# Shaping a nanobody against ribosomal protein bL21

The target is bL21, a protein of the large subunit of the bacterial ribosome. The binding site combines a face of β-strands with a neighbouring glycine-rich loop.

Target sequence: MYAVVRTGGQQYRVSTGDTITVKRLEAEVGAEVELSDILLIAGGDAGPQIGAPVVDGAVVRARVDSHQKGDKRETFKYIRRHRSRVRRGFRPSETTLTITAVEA

The binder is a 123-residue nanobody, numbered sequentially along its chain rather than by an antibody convention.

Starting sequence: QVQLQESGGGLVQAGGSLRLSCAASGQGYRIIAMGWFRQAPGKEREFVALIIYDEDRAYYADSVQGRFTISRDNAETTVYLQMNSLKPEDTAVYYCAALALNLKNPHLADLYWGQGTQVTVSS

Folding the sequences together gives this model.
């Protein structure tokens, strides 16, 4: 079973146990957060639940693992070789989440 | 990016039939679901039909159940909407939609829309 959740203007396909990195959330490391902007739930025994525009009554629970800057890691190292071709004005603060539950 | 091209819309008499097509193209993504939505003037866009590729199952809005059939071409990421027993209330712009995963980051999903095709059912 998986959900497609929208956060920070992007959509993520998630199942319990997944780790995703999203636009920064206002929560402390170790806190549990709820993602309720759910567009689709599928892959279970029941048929899919389709948002109109969101799936009412569904929630995805996640634990905040860390906060960081996105361009500081892999992208920053690679970008140095091509800095004149890479966009420089986009450095989002990020939050890494572990999905703890998908509740339909 | 995924690009969607709809075709098959037009004017039809009540009780008639039309077949819509939506061809998806693009690289770097894997489509996991495709479907159809429609929007009549002055109304919100509403769900019509969906096919989920992992399940190979079709789902329909109650208002079209038994009259519309969604199907796909396994060789060319193309979906079809066969619309039978058309009614004036089916008049709308029909939009193809695709949900696609980014191959470099499969947790990222993007929702793509076609430009729409007009279906007009005259009484």
């Amino acid at each position: 079973m998986y959900a497609v959740v929208r956060t920070g203007g992007q959509q993520y396909r998630v199942s319990t146990g997944d780790t995703i990195t999203v636009k920064r959330l206002e929560a402390e490391v170790g806190a549990e957060v709820e993602l309720s902007d759910i567009l689709l739930i599928a892959g279970g025994d029941a048929g899919p639940q389709i948002g109109a525009p969101v799936v009412d009554g569904a929630v995805v629970r996640a634990r905040v693992d860390s906060h960081q800057k996105g361009d500081k890691r892999e992208t920053f190292k690679y970008i140095r070789r091509h800095r004149s071709r890479v966009r420089r004005g986009f450095r989002p603060s990020e939050t890494t989440l572990t999905i703890t539950a998908v509740e339909a | 990016q995924v690009q969607l091209q709809e075709s098959g819309g037009g004017l039809v008499q009540a009780g008639g039939s039309l077949r819509l097509s939506c061809a998806a193209s693009g690289q770097g993504y894997r489509i996991i679901a495709m479907g159809w939505f429609r929007q009549a003037p002055g109304k919100e866009r509403e769900f019509v039909a969906l096919i989920i590729y992992d399940e190979d199952r079709a789902y329909y809005a109650d208002s079209v159940q038994g009259r519309f059939t969604i199907s796909r071409d396994n060789a060319e990421t193309t979906v079809y909407l066969q619309m039978n027993s058309l009614k004036p209330e089916d008049t709308a712009v029909y939009y193809c939609a695709a949900l696609a995963l980014n191959l470099k980051n499969p947790h990222l999903a993007d929702l793509y829309w076609g430009q729409g095709t007009q279906v007009t059912v005259s009484s």

All structures and binding effects described here are computed, and none has been measured.

In the starting model, the binder's CDR3 runs alongside target Gln10 to Arg13, making backbone hydrogen bonds. CDR2 reaches the target loop around Gly43 and Pro48, and its Asp54 forms a salt bridge with target Arg13. Each step alters the parent, meaning the best design so far, and is compared with it. Substitutions are always in the binder.

## The strand face and its surroundings

Step 1. What does Ile32→Trp in CDR1 do?

Prediction: Binding is improved. Ile32 only grazes target Tyr2 and Arg13, whereas tryptophan packs against both and extends to Val4 and Leu40. Its broad ring probably covers surface that isoleucine cannot reach. Binder Leu50 loses target Ile50 and binder Leu99 loses target Val4, but the trade is favorable, and this variant becomes the parent.

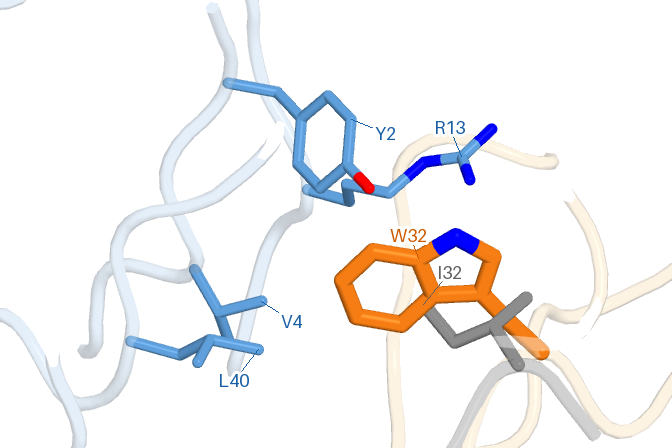
Ile32→Trp beside target Tyr2, Val4, Arg13 and Leu40, with the old side chain gray, the new one orange and target residues blue. Throughout, dashed lines are the polar contacts of just the one model drawn; the text follows the consensus of the predictions, so the two can differ.

Step 2. How does Trp32→Glu/Leu99→Phe, in CDR1 and CDR3, fare?

Prediction: Binding is sharply reduced, and the model finds no reliable pose. The pair replaces the ring on the target's strand face with a charge, and enlarges a residue that only brushes target Leu40. Either could be disruptive, and their effects cannot be separated. The parent stays.

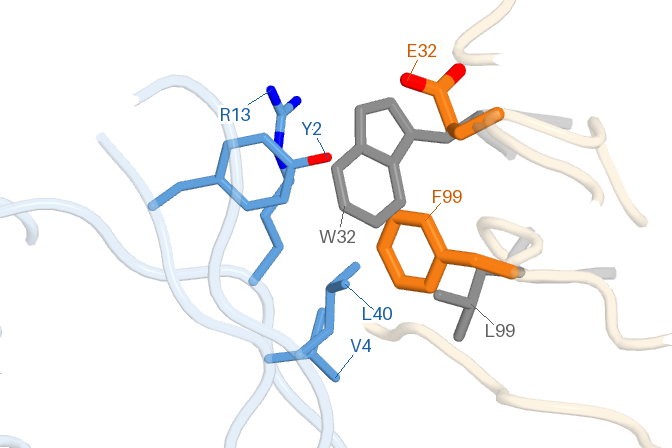
Trp32→Glu/Leu99→Phe, with target Tyr2, Val4, Arg13 and Leu40.

Step 3. What follows from Leu50→Phe/Ile52→Met in CDR2, together with Ala109→Trp in CDR3?

Prediction: Binding is greatly reduced, with no dependable placement of the nanobody. In the parent, Leu50 rests on target Pro48, Ile52 lightly touches the same region, and Ala109 pairs its backbone with target Gln11. Crowding is a plausible cause, but no single substitution can be blamed. The set is dropped.

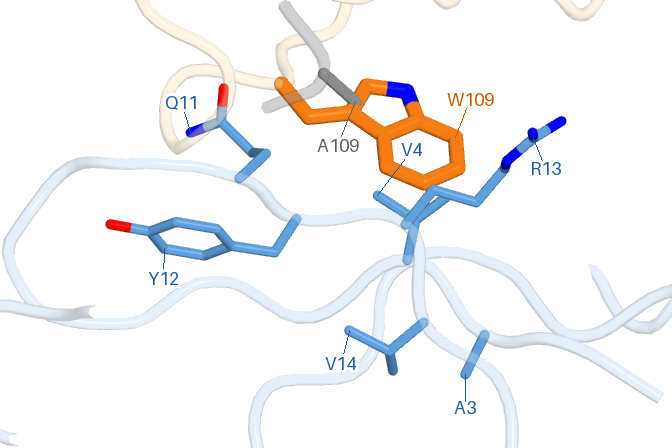
Ala109→Trp laid onto the parent's pose, near target Val4, Gln11, Tyr12 and Arg13.

## CDR3 and the strands around Arg13

Step 4. What is the effect of Leu101→Ile in CDR3?

Prediction: Binding is reduced, so leucine stays. Both isomers pack against target Arg13, and the contacts do not explain the difference. Isoleucine's branch near the backbone may suit this loop conformation less well.

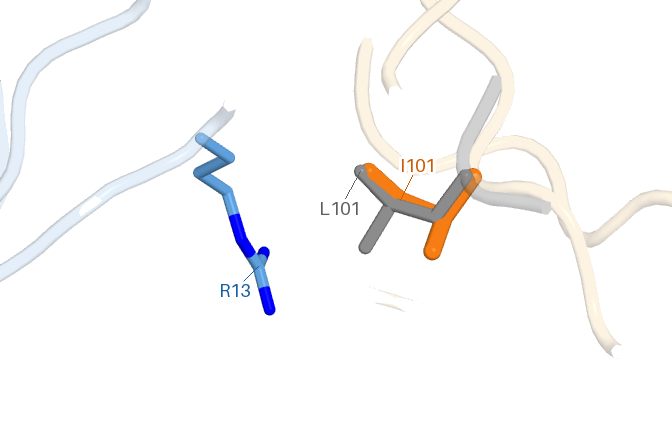
Leu101→Ile beside target Arg13.

Step 5. And Leu101→Tyr at the same position?

Prediction: Here binding is strongly reduced. Tyrosine loses leucine's packing on target Arg13 and finds no stable contact of its own, suggesting that the ring fits poorly. Binder Ala109 gains packing on target Tyr12, and binder Arg30 no longer sits close to the like-charged Arg13, but neither change compensates. Leu101 is retained.

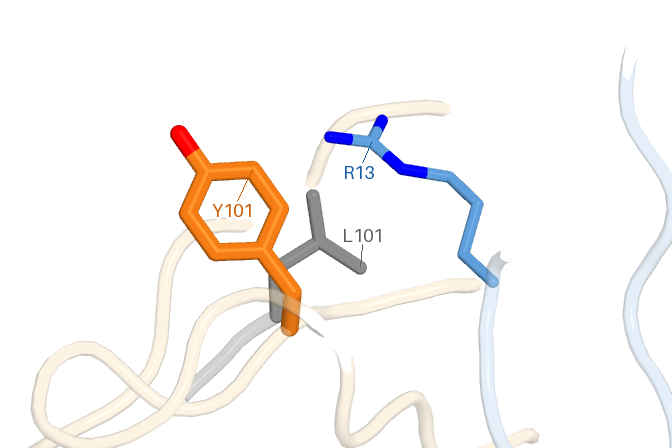
Leu101→Tyr beside target Arg13.

Step 6. What happens with Leu108→Gly in CDR3?

Prediction: Binding is severely reduced, and no trustworthy pose emerges. Leu108 packs against target Gln10 and Tyr12. Glycine removes that nonpolar surface and probably also loosens the backbone between two residues that hydrogen-bond to the target strand. The parent is kept.

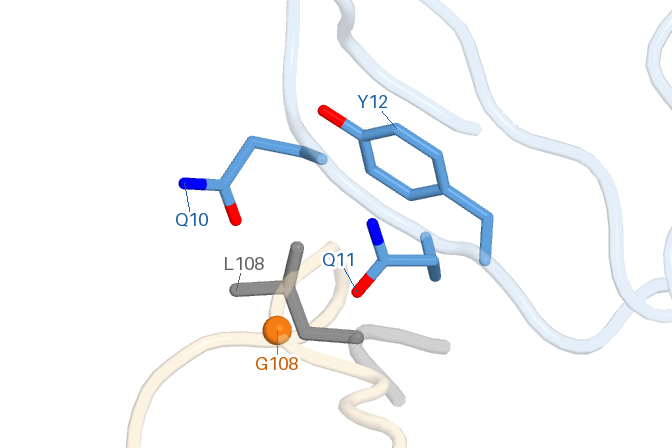
Leu108→Gly laid onto the parent's pose, with target Gln10, Gln11 and Tyr12.

Step 7. How does His107→Gln in CDR3 compare?

Prediction: The substitution leaves binding reduced and is not adopted. Glutamine keeps the backbone pairing with target Arg13 and the packing on Ile20. It gives up histidine's additional hydrogen bond to the Arg13 backbone and its packing on target Asp18, bonding to the backbone of target Thr19 instead. The flat, rigid imidazole seems to fit this spot better than a flexible amide.

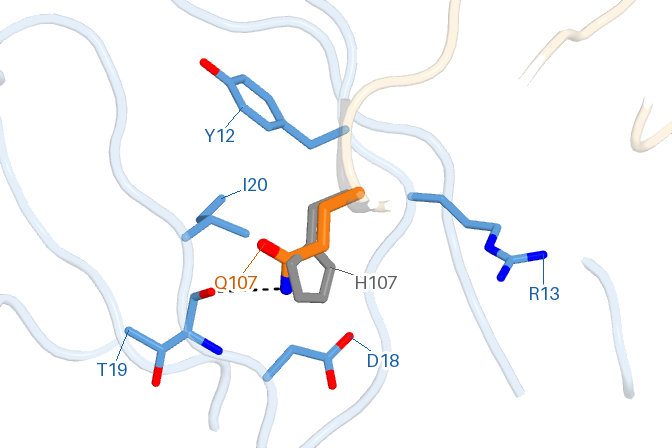
His107→Gln among target Tyr12, Arg13, Asp18, Thr19 and Ile20.

## Where CDR1 and CDR3 meet the strands

Step 8. What does Trp32→Leu in CDR1 bring?

Prediction: Binding is reduced by a wide margin. Leucine holds on to target Tyr2 but not Val4, Arg13 or Leu40, and binder Asp54 loses its salt bridge to Arg13. The contacts that binder Leu50 and Leu99 gave up in step 1 return without rescuing it. Since isoleucine also does worse than tryptophan, this position appears to need breadth as well as hydrophobicity. Trp32 stays.

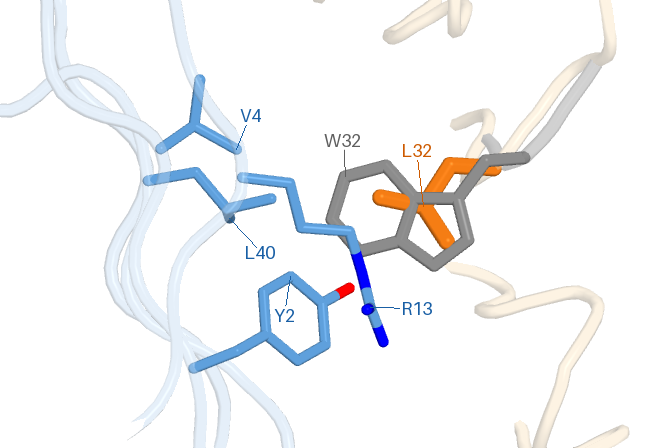
Trp32→Leu, with target Tyr2, Val4, Arg13 and Leu40.

Step 9. What comes of Tyr59→Leu/Leu101→Asp/His107→Thr, across CDR2 and CDR3?

Prediction: Binding is heavily reduced, and the pose becomes uncertain. The set alters the residue lying on target Gly47 and Pro48, along with two that engage Arg13. Aspartate might seem a natural partner for arginine, but it cannot reproduce leucine's nonpolar packing. Steps 4, 5 and 7 make the CDR3 substitutions suspects without proving their role. None is carried forward.

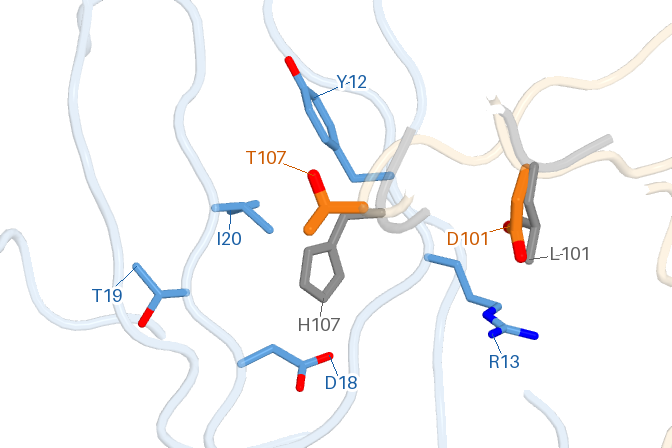
His107→Thr/Leu101→Asp laid onto the parent's pose, near target Arg13, Asp18, Thr19 and Ile20.

Step 10. What results from Ala109→Val in CDR3?

Prediction: Improved binding makes this the new parent. Valine preserves the backbone hydrogen bond with target Gln11 and adds packing against Val4, Gln11 and Arg13. A small β-branched residue favors strand geometry and probably fills space that alanine leaves empty. Binder Leu50 loses its packing on target Pro48.

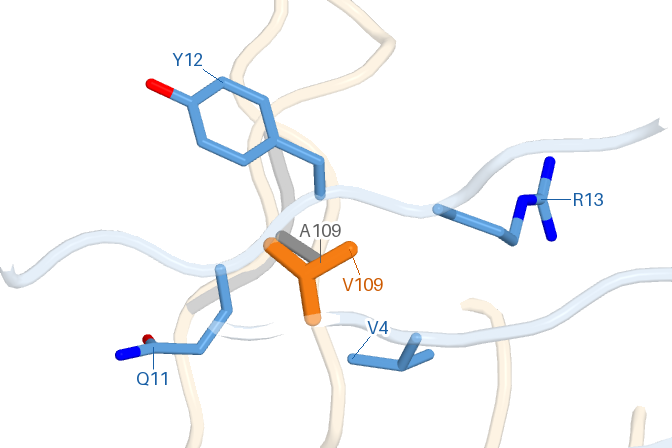
Ala109→Val, with target Val4, Gln11, Tyr12 and Arg13.

## CDR2 and the glycine-rich loop

Step 11. How does Arg57→Ser/Tyr59→Leu in CDR2 perform?

Prediction: Binding is improved, and both substitutions pass to the parent. Arg57 only skims target Gly44, Asp45 and Gly47, while serine lightly touches Pro48. At position 59, packing moves from target Gly47 and Pro48 to Pro48 and Ile50, a nonpolar pair well suited to leucine. Neither substitution is tested alone, so the gain belongs to the pair.

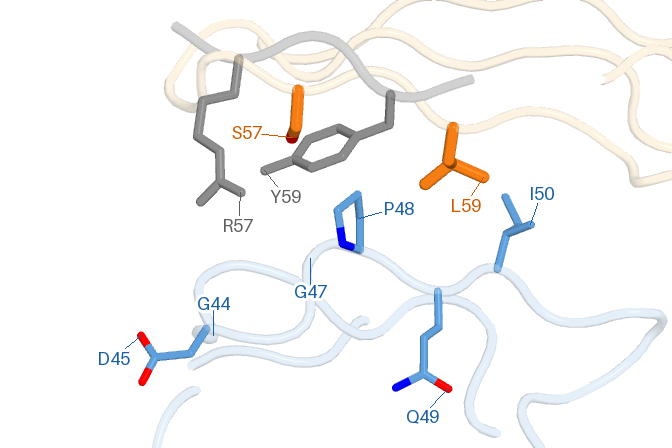
Arg57→Ser/Tyr59→Leu beside target Gly44, Asp45, Gly47, Pro48 and Ile50.

Step 12. What about Glu55→Leu/Leu101→Ile/Asp110→Lys, in CDR2 and CDR3?

Prediction: Binding is essentially unchanged, and the parent stands. Leu55 keeps the packing on target Ala42 and replaces glutamate's hydrogen bond to the Gly43 backbone with packing. Binder Asp54 trades its salt bridge with target Arg13 for a hydrogen bond to Tyr2. Position 110 has no lasting target contact with either charge. Leu101 has none in this parent either, and isoleucine only grazes Arg13, which may be why the cost seen in step 4 is not apparent.

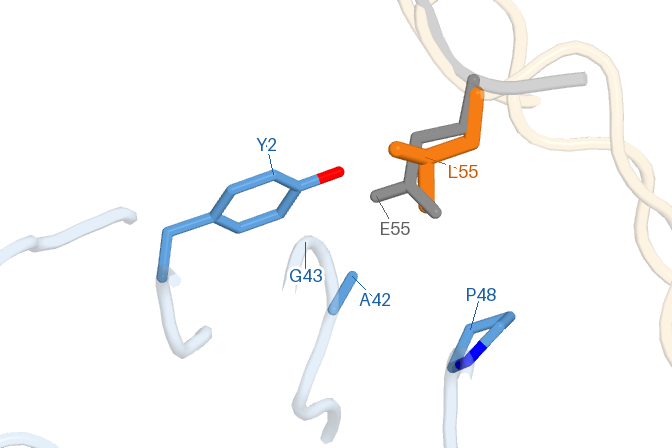
Glu55→Leu, with target Tyr2, Ala42, Gly43 and Pro48.

Step 13. What does Glu55→Leu do on its own?

Prediction: Again, binding is about unchanged, so Glu55 remains. Leucine packs on target Ala42 and Gly43, while the hydrogen bond to Gly43 and binder Asp54's salt bridge both disappear. The packing may offset these losses, or the exposed polar contacts may contribute little because water competes for them.

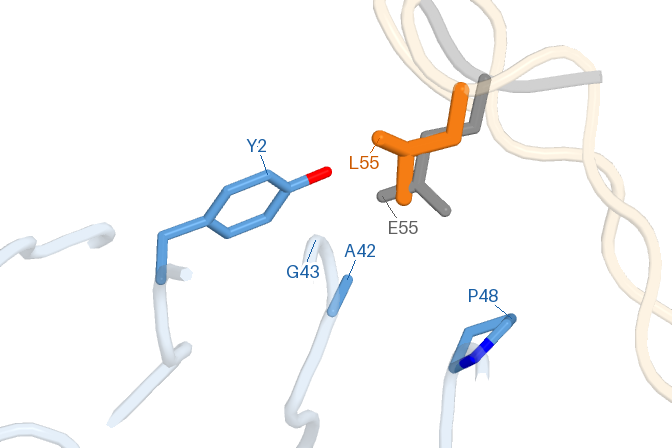
Glu55→Leu alone, near target Tyr2, Ala42, Gly43 and Pro48.

Step 14. Where does Ile52→Tyr/Leu59→Asn/Leu99→Val, in CDR2 and CDR3, lead?

Prediction: Binding is improved, and the variant takes over as parent. Ile52 packs on target Pro48, whereas tyrosine packs on Ala42 and Gly43 and hydrogen-bonds to the Gly43 backbone. Glycine leaves the main chain exposed, which suits a flat ring with a polar tip. Asn59 lies against target Gly47 in place of Pro48 and Ile50, and Val99, like leucine, only brushes target Leu40.

The pose also shifts. Binder Trp32 leaves target Val4 and Leu40 and gains Ala42. In the framework, Phe47 moves from target Ile50 to Pro48, and Phe37 picks up Ile50. This step alone cannot divide the credit among the substitutions.

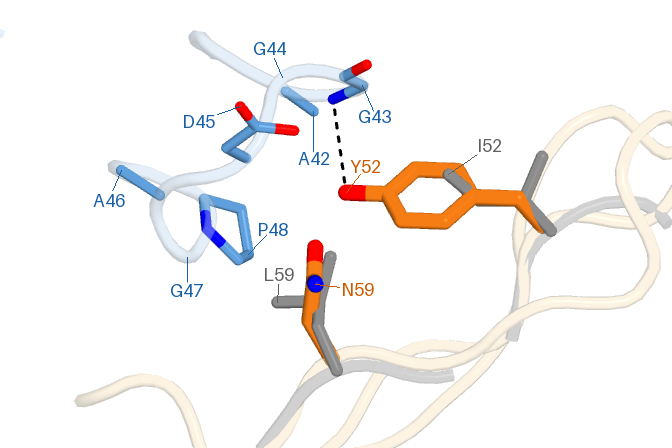
Leu59→Asn/Ile52→Tyr, with the old binder laid onto the new pose, beside target Ala42, Gly43, Gly47 and Pro48.

## Val4 and the adjoining loop

Step 15. What is the consequence of Leu111→Gly in CDR3?

Prediction: Binding is much reduced, and Leu111 is kept. Leucine packs on target Val4, while glycine makes no persistent contact. Binder Tyr52 also loses its hydrogen bond to target Gly43, and framework Trp113 loses target Ile50. Binder Trp32 and Phe47 regain their earlier partners, suggesting that Leu111 helps hold the shifted arrangement in place.

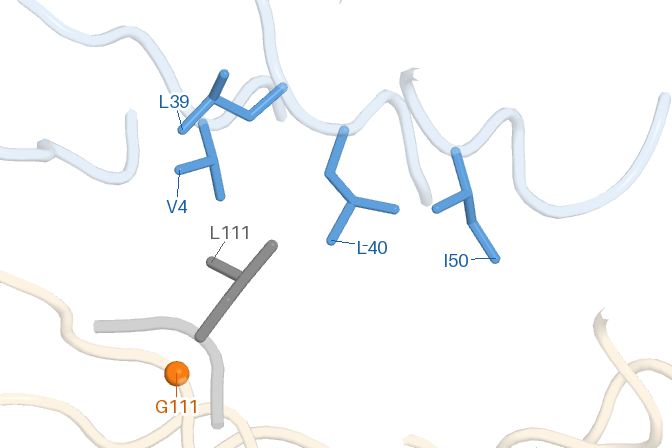
Leu111→Gly, with target Val4, Leu39, Leu40 and Ile50.

Step 16. How does the reversion Tyr52→Ile in CDR2 turn out?

Prediction: With isoleucine, binding is reduced. It packs on target Ala42 and Pro48 but cannot make the side-chain hydrogen bond to Gly43. The pose shifts, with binder Trp32 returning to target Val4 and Leu40 and leaving Tyr2. Framework Phe47 moves back from target Pro48 to Ile50, which Phe37 releases. This isolates a contribution from Tyr52, which stays and appears to influence how the whole nanobody sits.

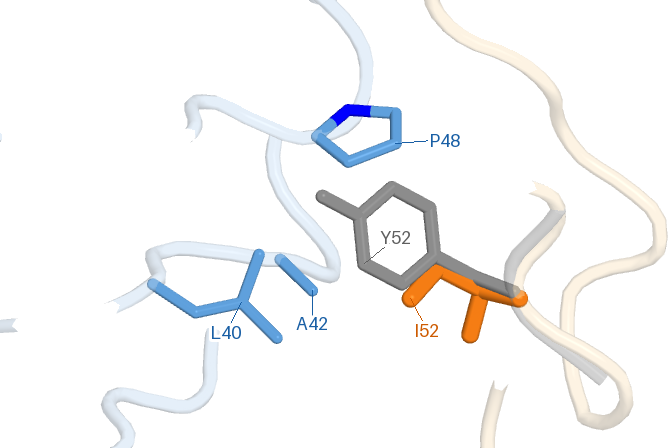
Tyr52→Ile, with the old binder laid onto the new pose, near target Leu40, Ala42 and Pro48.

Step 17. What does Val109→Asn in CDR3 do?

Prediction: Binding is drastically reduced, with no credible pose, and valine stays. Val109 packs against target Val4, Gln11, Tyr12 and Arg13 while pairing its backbone with Gln11. Asparagine is similar in size, but it probably buries a polar amide without suitable partners and is less inclined to form a strand.

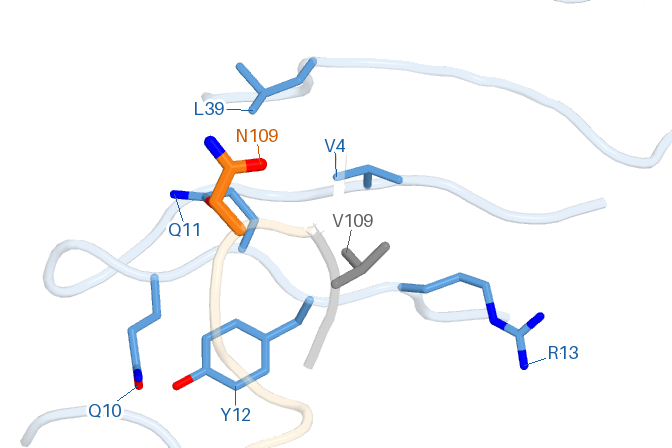
Val109→Asn laid onto the parent's pose, among target Val4, Gln11, Tyr12 and Arg13.

## The whole interface

The best design overall comes from step 14 and carries Ile32→Trp/Ile52→Tyr/Arg57→Ser/Tyr59→Asn/Leu99→Val/Ala109→Val. Its predicted binding is greatly improved over the start, and its interface is modelled with confidence.

Final sequence: QVQLQESGGGLVQAGGSLRLSCAASGQGYRIWAMGWFRQAPGKEREFVALIYYDEDSANYADSVQGRFTISRDNAETTVYLQMNSLKPEDTAVYYCAAVALNLKNPHLVDLYWGQGTQVTVSS

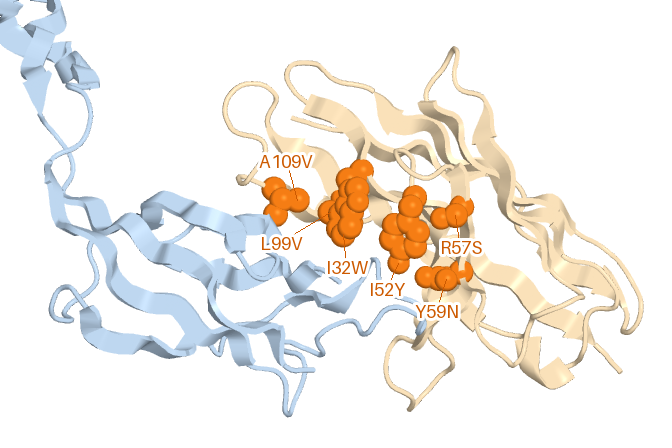
The final complex, with the target pale blue, the binder pale orange and side chains that differ from the start as orange spheres.

The predictions favor a CDR3 that pairs its backbone with target Gln11 and Arg13 and supports that pairing with closely fitting side chains. These are histidine at 107 against target Asp18 and Ile20, leucine at 108 against Gln10 and Tyr12, valine at 109 over Val4 and the paired strand, and leucine at 111 on Val4. Leucine is also the preferred residue at 101, beside target Arg13.

Outside CDR3, they favor a broad aromatic at binder position 32, covering target Tyr2 and Arg13, and a tyrosine at 52 that reaches the target's Gly43 backbone. Framework aromatics Phe37, Phe47 and Trp113 cover the target's Pro48 and Ile50 patch. Position 55 accepts glutamate or leucine, and Asp54's salt bridge can be lost with little predicted effect.

The changes to avoid, according to these models, are a smaller aliphatic residue at 32 or 52, tyrosine at 101, glutamine at 107, glycine at 108 or 111, and a polar amide at 109.